A glutamate set among aromatic and leucine side chains was the most distinctive residue of this site, on a hydroxylase from Xanthomonas. All structures and binding outcomes here came from computation, and none was measured in an experiment.

Target sequence: MKVQYLEIVTCNTEEVCAAYAVQGAEFGEPVPELGNARTAHLAGGGLVGVRAPLRASERPVVRPYWLVEDIESAVSAIVEAGGTVAVPPMELPGRGRCAIYLLGGNDHGLWQR

Starting minibinder, 77 residues: EKDKIFYITMKKTKKKLKAIVKFLGKFSEKLEDGTYIYKTYFEDIDGDEIEETIIAIEKLTDWELMLTIYDFYIENN

Computed backbone of the complex, before any changes:
Amino acid sequence: MKVQYLEIVTCNTEEVCAAYAVQGAEFGEPVPELGNARTAHLAGGGLVGVRAPLRASERPVVRPYWLVEDIESAVSAIVEAGGTVAVPPMELPGRGRCAIYLLGGNDHGLWQR
Amino acid sequence: EKDKIFYITMKKTKKKLKAIVKFLGKFSEKLEDGTYIYKTYFEDIDGDEIEETIIAIEKLTDWELMLTIYDFYIENN
Repeated sequence: MKVQYLEIVTCNTEEVCAAYAVQGAEFGEPVPELGNARTAHLAGGGLVGVRAPLRASERPVVRPYWLVEDIESAVSAIVEAGGTVAVPPMELPGRGRCAIYLLGGNDHGLWQR
Repeated sequence: EKDKIFYITMKKTKKKLKAIVKFLGKFSEKLEDGTYIYKTYFEDIDGDEIEETIIAIEKLTDWELMLTIYDFYIENN
């Protein structure tokens, strides 16, 4: 099980990026295609992205997007496990497909490359 | 090659937009100019439900659109 993208939504992006940089993260410039997140490579593959809330109503969150080979099968398994799908699989051109689900009171995502 | 990239994105966005509009049901609307909007409802001071338009869906990036669908789900479930 691998994380493809770790999304950090925070009102304090510079503080969080600086803290992660102390641990070796190298953040680039904001990426418009990821909600203006600044991203850094994770040692095992995948990315961490740190961004401001899209709207004032968006709450701070830590959302892992788990790498999957077949997103439709993964969504079915999550529903069987008691998860709730908030965003069904949708195409992100040039990046694959993503979904967002809730499980155990926390946000999760799926990412199919 | 920006025009080529833009065309491909717009095609995929329009297909995704139709699927999202179908998913949103009564919370979406197609305007006379072809713009798809995300609609929401709130109660006024008298308790009457009032329709309110929030977002022109086709103006969102793909990531912003995903997050807007997420917000819709959280607010209405």

The starting binder met the target mainly through one helix. Its Trp63 hydrogen-bonded to that glutamate, target Glu7, and lay among target Tyr5, Leu34, Tyr65, Leu92 and Trp111. Further along, binder Met66, Ile69, Tyr70 and Tyr73 covered a largely hydrophobic strand surface around target Ala86, Val87 and Ile100, while binder Thr68 and Asp71 held Arg55 in a target loop. Each trial put mutations into the best binder so far, called the template.

Trial 1 built the p.Trp63Lys and p.Tyr70Glu variant from the template, and it was predicted to be much the weaker binder. Besides the indole beside target Glu7, it gave up a tyrosine that had touched target Ala86 and Ile100 and hydrogen-bonded to Asp107. The variant could not be placed reliably. Charged groups probably suited these largely nonpolar surfaces poorly, though the two mutations were not separated.

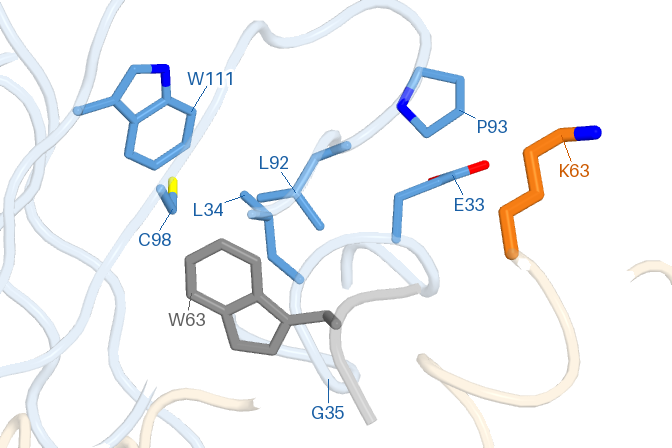
The p.Trp63Lys mutation overlaid on the earlier pose, with the old side chain gray, the new one orange, and target residues including Leu34, Leu92 and Trp111 blue. Here and below, any dashes link polar atoms that lie close in one sampled model; a bond that most other predictions lack is treated as absent in the text.

Swapped into the template in trial 2, p.Leu67Tyr did not appreciably alter predicted binding. The helix leucine had only grazed the target, whereas tyrosine rested against target Leu54, Arg55 and Glu58. However, the binder shifted and its Asp71 lost the salt bridge to target Arg55, so gains and losses may have cancelled.

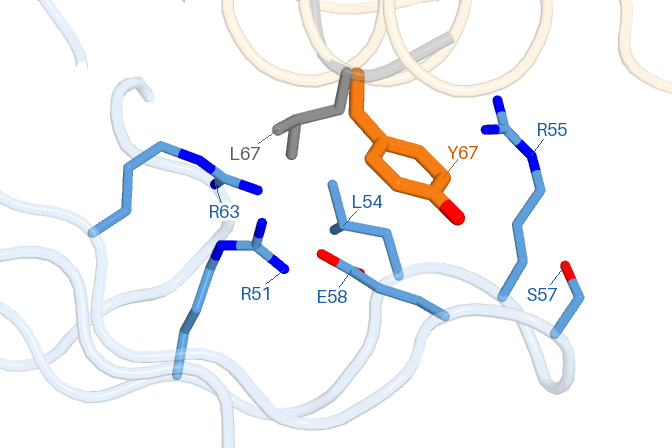
The p.Leu67Tyr mutation with target Leu54, Arg55 and Glu58.

As for p.Tyr70Asn with p.Asp71Glu in trial 3, the modelled binder ended up binding about as well as before. Asparagine gave up target Ala86 but still touched Ile100 and hydrogen-bonded to Asp107. Glutamate kept the salt bridge to target Arg55 and also bonded to Ser57. Both replacements apparently did the polar work of their predecessors.

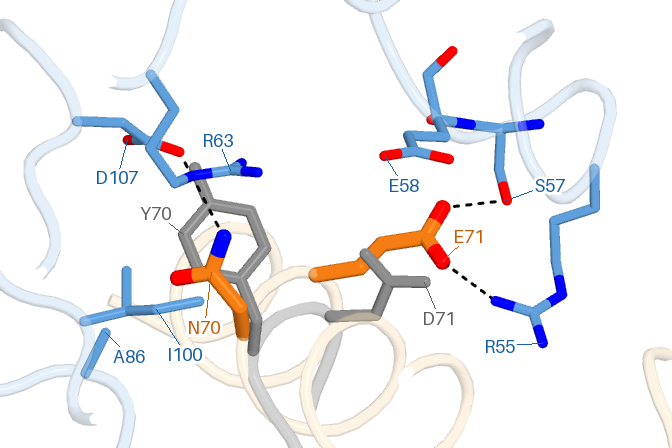
The p.Tyr70Asn and p.Asp71Glu mutations with target Arg55, Ser57, Ile100 and Asp107.

When the binder took on p.Leu60Met and p.Ile74Leu in trial 4, its engagement was expected to be preserved. Loop position 60 had no stable target contact with either side chain, and helix position 74 lost only a glancing one with target Leu102. These were conservative swaps at the margin, tolerated even though the salt bridge from binder Asp71 dropped out.

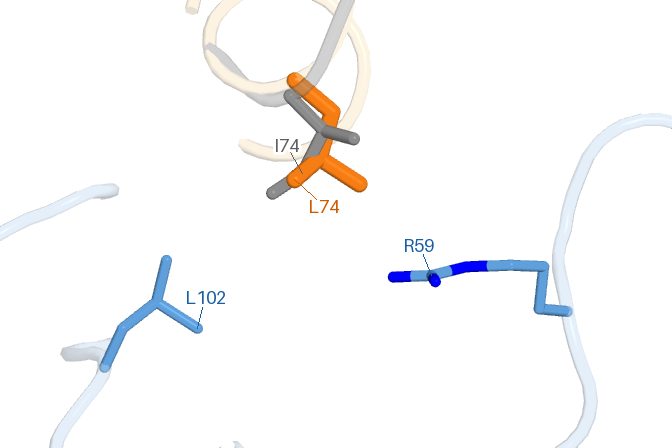
The p.Ile74Leu mutation with target Arg59 and Leu102.

By the model's reckoning, the p.Lys12Leu and p.Trp63Glu variant of trial 5 was a weaker binder than the template. No dependable placement emerged. Binder Lys12 sat in a loop without lasting target contact, so suspicion fell on position 63, where a carboxylate could neither replace the ring's packing nor readily donate a hydrogen bond to target Glu7.

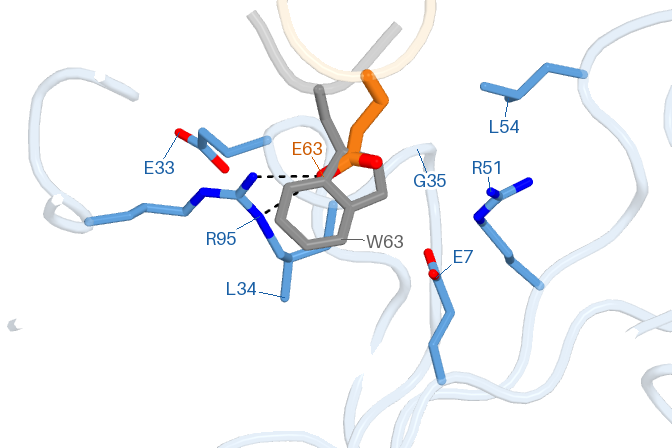
The p.Trp63Glu mutation with target Glu7, Leu34 and Arg51.

Trial 6 tested p.Leu60Asn with p.Asp62Glu: a predicted impairment. In the template, binder Asp62 had rested on target Leu92 and Pro93, while Leu60 had no regular partner on the target. The variant's position was too uncertain for contacts to explain the loss or assign it to either mutation.

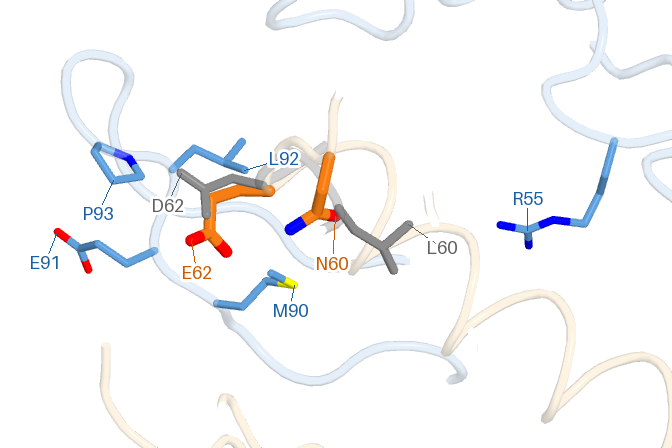
The p.Asp62Glu and p.Leu60Asn mutations with target Arg55, Leu92 and Pro93.

The p.Ala19Met variant of trial 7 was computed to be by far the stronger binder, and it became the template. Alanine in this binder loop had made no lasting contact, but methionine reached target Val79, Thr84 and Val85. The binder also shifted, bringing its Ile20 onto target Pro88 and its Phe23 onto target Met90, although its Thr68 lost a hydrogen bond to target Arg55. The long nonpolar side chain seemed to provide an anchor outside the helix.

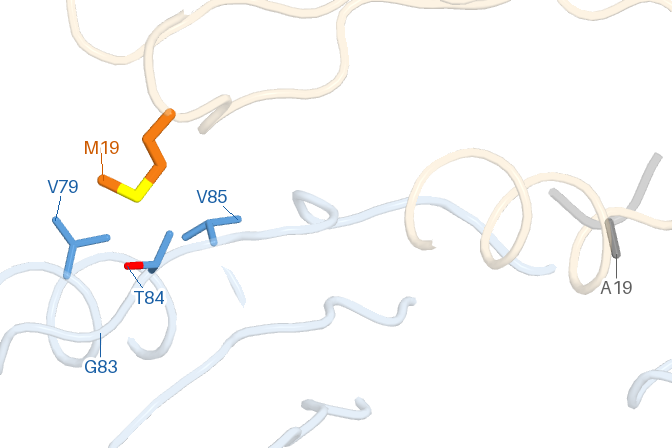
The p.Ala19Met mutation with target Val79, Thr84 and Val85.

Introduced together in trial 8, p.Glu52Ile and p.Tyr73Trp boosted predicted binding, and both were carried forward. Strand position 52 stayed off the target, and tryptophan covered target Thr84 and Ala86 just as tyrosine had. Elsewhere, binder Phe42 gained target Met90, while binder Met66 and Ile69 lost target Val87. This reshuffling did not clearly explain the gain.

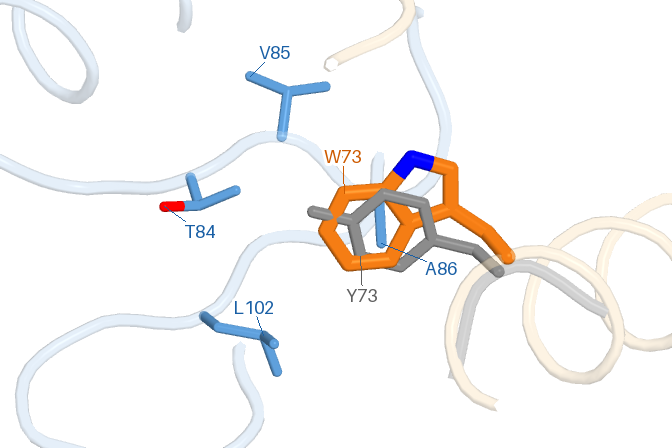
The p.Tyr73Trp mutation with target Thr84 and Ala86.

With p.Met19Leu and p.Phe23Met in trial 9, the binder ended up binding far worse in the prediction. Leucine only brushed target Thr84 and Val85, where methionine had been seated. Strand position 23 still met target Met90, but binder Phe42 no longer did. Leucine's shorter reach was a plausible cause, although losing the aromatic ring could also have mattered.

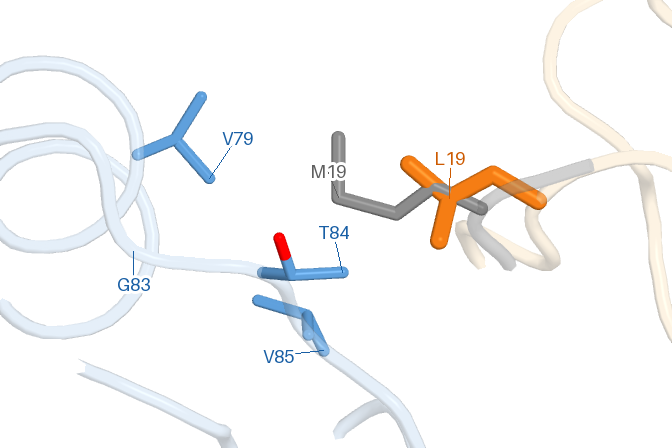
The p.Met19Leu mutation with target Val79, Thr84 and Val85.

Once the binder took on p.Ile20Asp in trial 10, its engagement was expected to be severely impaired. Isoleucine had lain against target Pro88, whereas aspartate sat against target Val79, and neighbouring binder Met19 lost target Val85. A charge facing these nonpolar residues probably unsettled the loop.

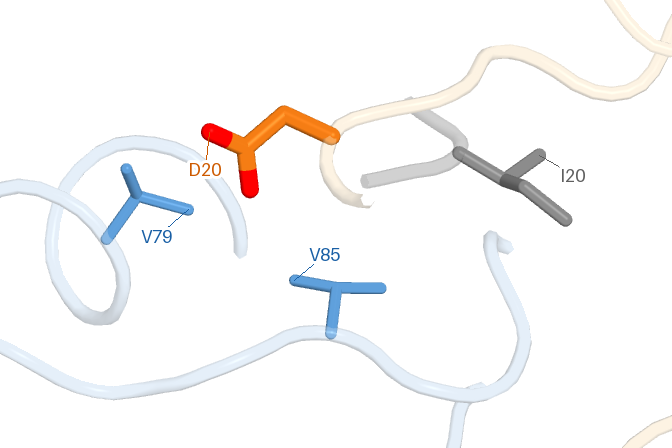
The p.Ile20Asp mutation with target Val79 and Val85.

The model rated the p.Lys4Val and p.Trp73Gly variant of trial 11 a stronger binder than the template, which it replaced. Lysine, on the binder's first strand, had skimmed target Leu54. Valine instead settled against target Arg55, which also gained contact with binder Glu1 and a hydrogen bond from the backbone of binder Lys2, while losing binder Asp3 and Ile5. Glycine surrendered nearly all the tryptophan's contact with target Thr84 and Ala86. Removing a positive charge near the arginine may have helped, but neither mutation was tested alone.

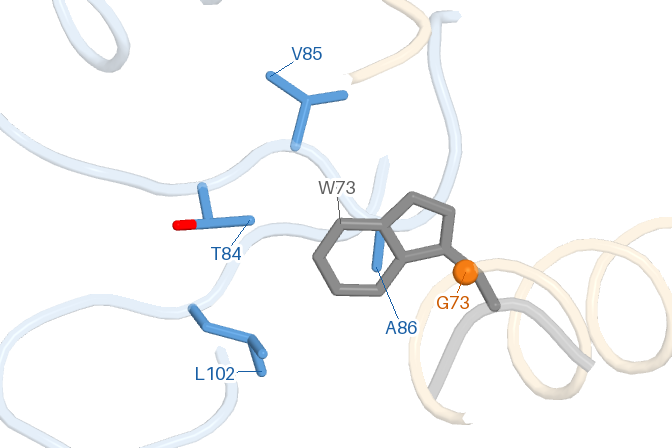
The p.Trp73Gly mutation with target Thr84 and Ala86.

Trial 12 tested p.Glu1Asp: a predicted impairment. The terminal glutamate had lain along target Arg55 and Ala56 and hydrogen-bonded to the latter's backbone. Aspartate held no stable contact, and binder Lys2 and Val4 let go of the arginine too. With the charge unchanged, the shorter side chain was the likely problem.

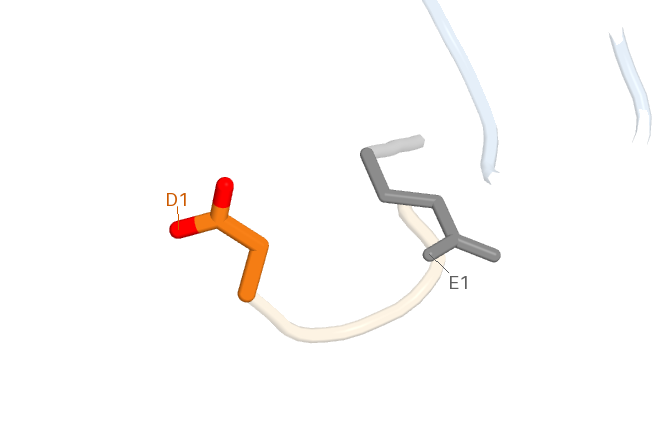
The p.Glu1Asp mutation, with no target residue near enough to draw.

Built from the template in trial 13, the p.Ile20Asp and p.Ile45Glu variant was predicted to be a far weaker binder. Position 20 again left target Pro88, loop position 45 lost its faint contact with target Val79, and binder Met19 came off target Thr84 and Val85. Binder Leu17 and Val21 moved onto the proline without rescuing the design. Given trial 10, the aspartate alone might have been enough.

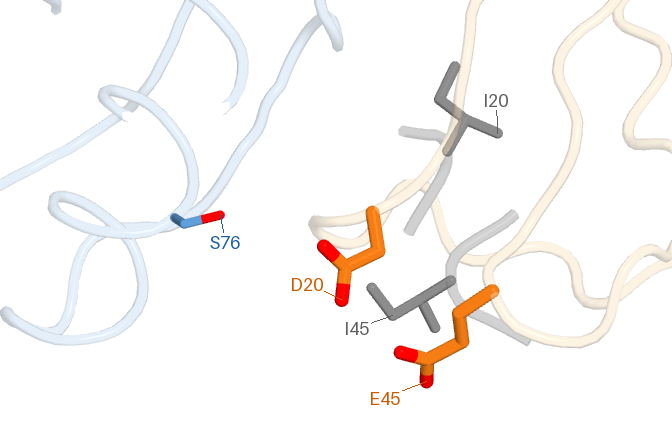
The p.Ile20Asp and p.Ile45Glu mutations with target Ser76.

Placed in the template in trial 14, p.Met66Thr sharply impaired computed binding. Methionine had reached from the helix to target Val87, and the variant found no convincing position on the target. Threonine is shorter, more polar and less comfortable in a helix, any of which could have hurt beside this hydrophobic surface.

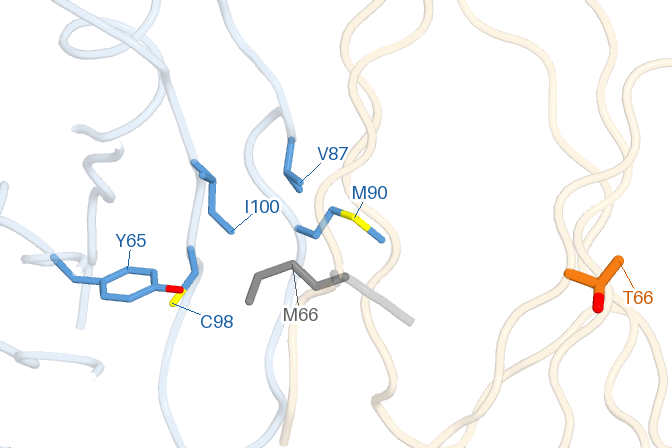
The p.Met66Thr mutation overlaid on the earlier pose, with target Val87, Met90 and Ile100.

As for p.Met66Val with p.Thr68Trp in trial 15, modelled binding ended up worse. Valine still touched target Val87, and tryptophan still lay against target Arg55, but without threonine's hydrogen bond. Binder Lys2 and Val4 also lost the arginine. The bulky ring may have disturbed that cluster, though a cost from valine could not be excluded.

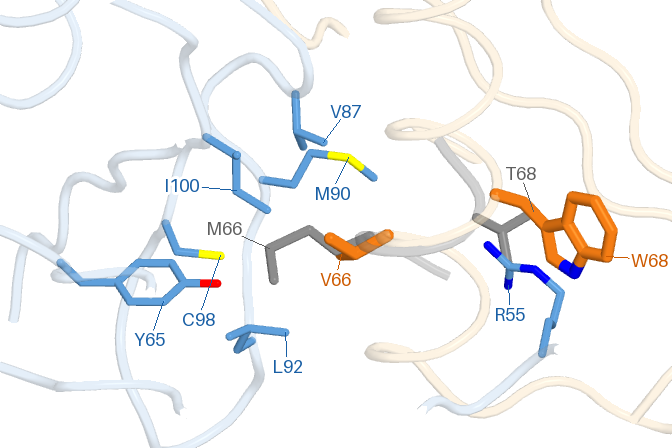
The p.Met66Val and p.Thr68Trp mutations with target Arg55, Val87 and Met90.

When the binder took on p.Glu1Met in trial 16, its engagement was predicted to be about the same, so the template stayed. Methionine lacked glutamate's hydrogen bond but stretched along target Pro53, Leu54, Arg55 and Ala56. Together with the aspartate result, this suggested that reach mattered more here than charge.

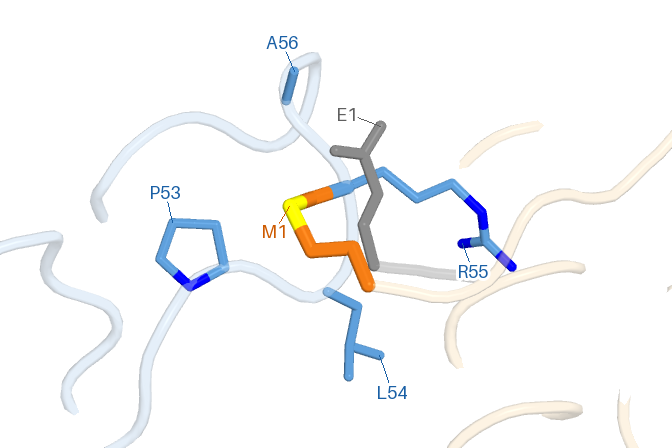
The p.Glu1Met mutation with target Pro53, Leu54, Arg55 and Ala56.

By the model's estimate, the p.Val4Arg variant of trial 17 bound more weakly than the template. Valine's contact with target Arg55 vanished, and the new side chain found no stable partner. The target arginine also lost its contact with binder Glu1 and its hydrogen bonds to binder Lys2 and Thr68. Repulsion between like charges was a reasonable reading, consistent with the earlier gain when lysine left this position.

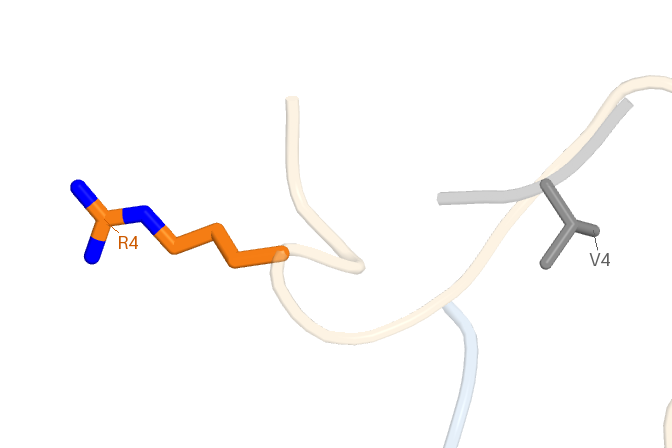
The p.Val4Arg mutation, with no target residue within drawing distance.

Trial 18 tested p.Glu64Leu: a computed loss of binding. This helix position traded target Leu54 for Gly35, and the binder shifted. Its Val4 formed a backbone hydrogen bond with target Leu54, but its Glu1, Lys2 and Val4 all lost their hold on target Arg55. The new arrangement apparently did not repay that loss.

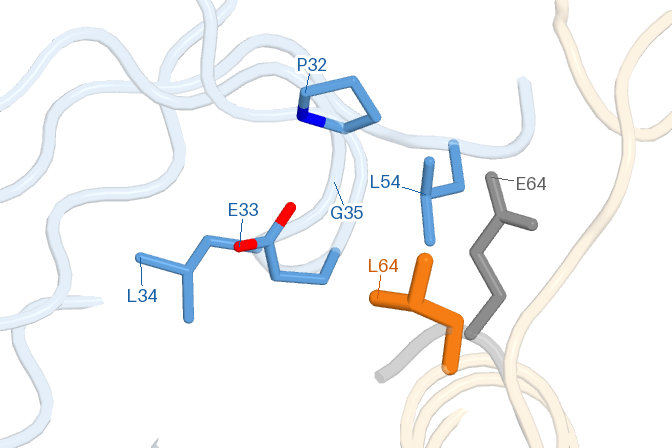
The p.Glu64Leu mutation with target Leu34, Gly35 and Leu54.

The p.Asp62Ser variant of trial 19 was predicted to be the weaker binder beside the template. Aspartate had rested on target Pro93, whereas serine only skirted target Glu91, Leu92 and Pro93. Binder Met66 gained target Ile100, but binder Thr68 lost its packing against target Arg55. Serine was perhaps too small to support this end of the helix against the target.

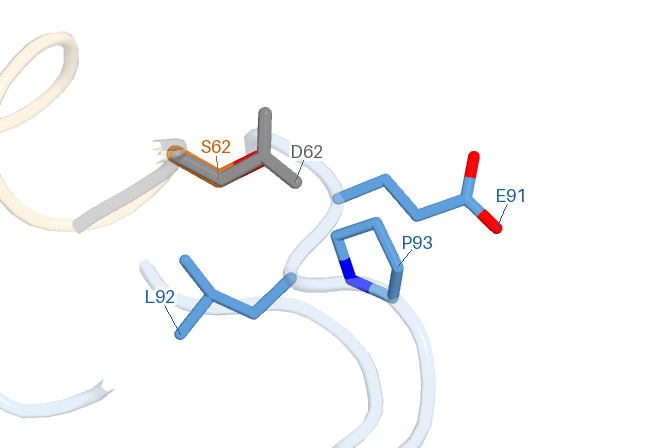
The p.Asp62Ser mutation with target Glu91, Leu92 and Pro93.

The best design overall was the template from trial 11, which differed from the start by p.Lys4Val, p.Ala19Met, p.Glu52Ile and p.Tyr73Gly. It was predicted to bind far better than the start, with a confidently modelled interface.

Final sequence: EKDVIFYITMKKTKKKLKMIVKFLGKFSEKLEDGTYIYKTYFEDIDGDEIEITIIAIEKLTDWELMLTIYDFGIENN

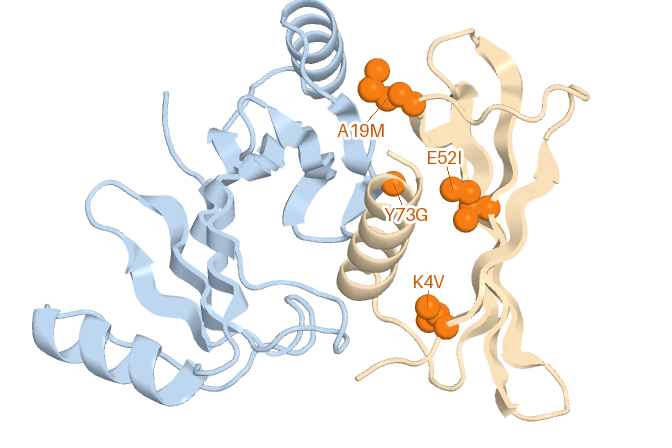
The whole final complex, with the target pale blue, the binder pale orange and side chains that differ from the start as orange spheres.

For this target, the predictions favored a binder helix with Trp63 in the pocket around target Glu7 and a long nonpolar Met66 over target Val87. Binder Asp62 and Glu64 were best left alone. Binder positions 70 and 71 accepted replacements that kept a hydrogen bond to target Asp107 and a salt bridge to target Arg55, and position 73 did not need a ring.

On one side of the helix, the predictions favored hydrophobic coverage, with binder Met19 reaching target Val79, Thr84 and Val85, binder Ile20 on target Pro88, and binder Phe23 and Phe42 on target Met90. On the other, they favored surrounding target Arg55 with a long side chain at binder position 1, a compact nonpolar one at 4 and a small hydrogen-bonding one at 68. They disfavored charge at binder positions 20 and 63, positive charge at 4, and shorter side chains at 1, 19, 62 and 66.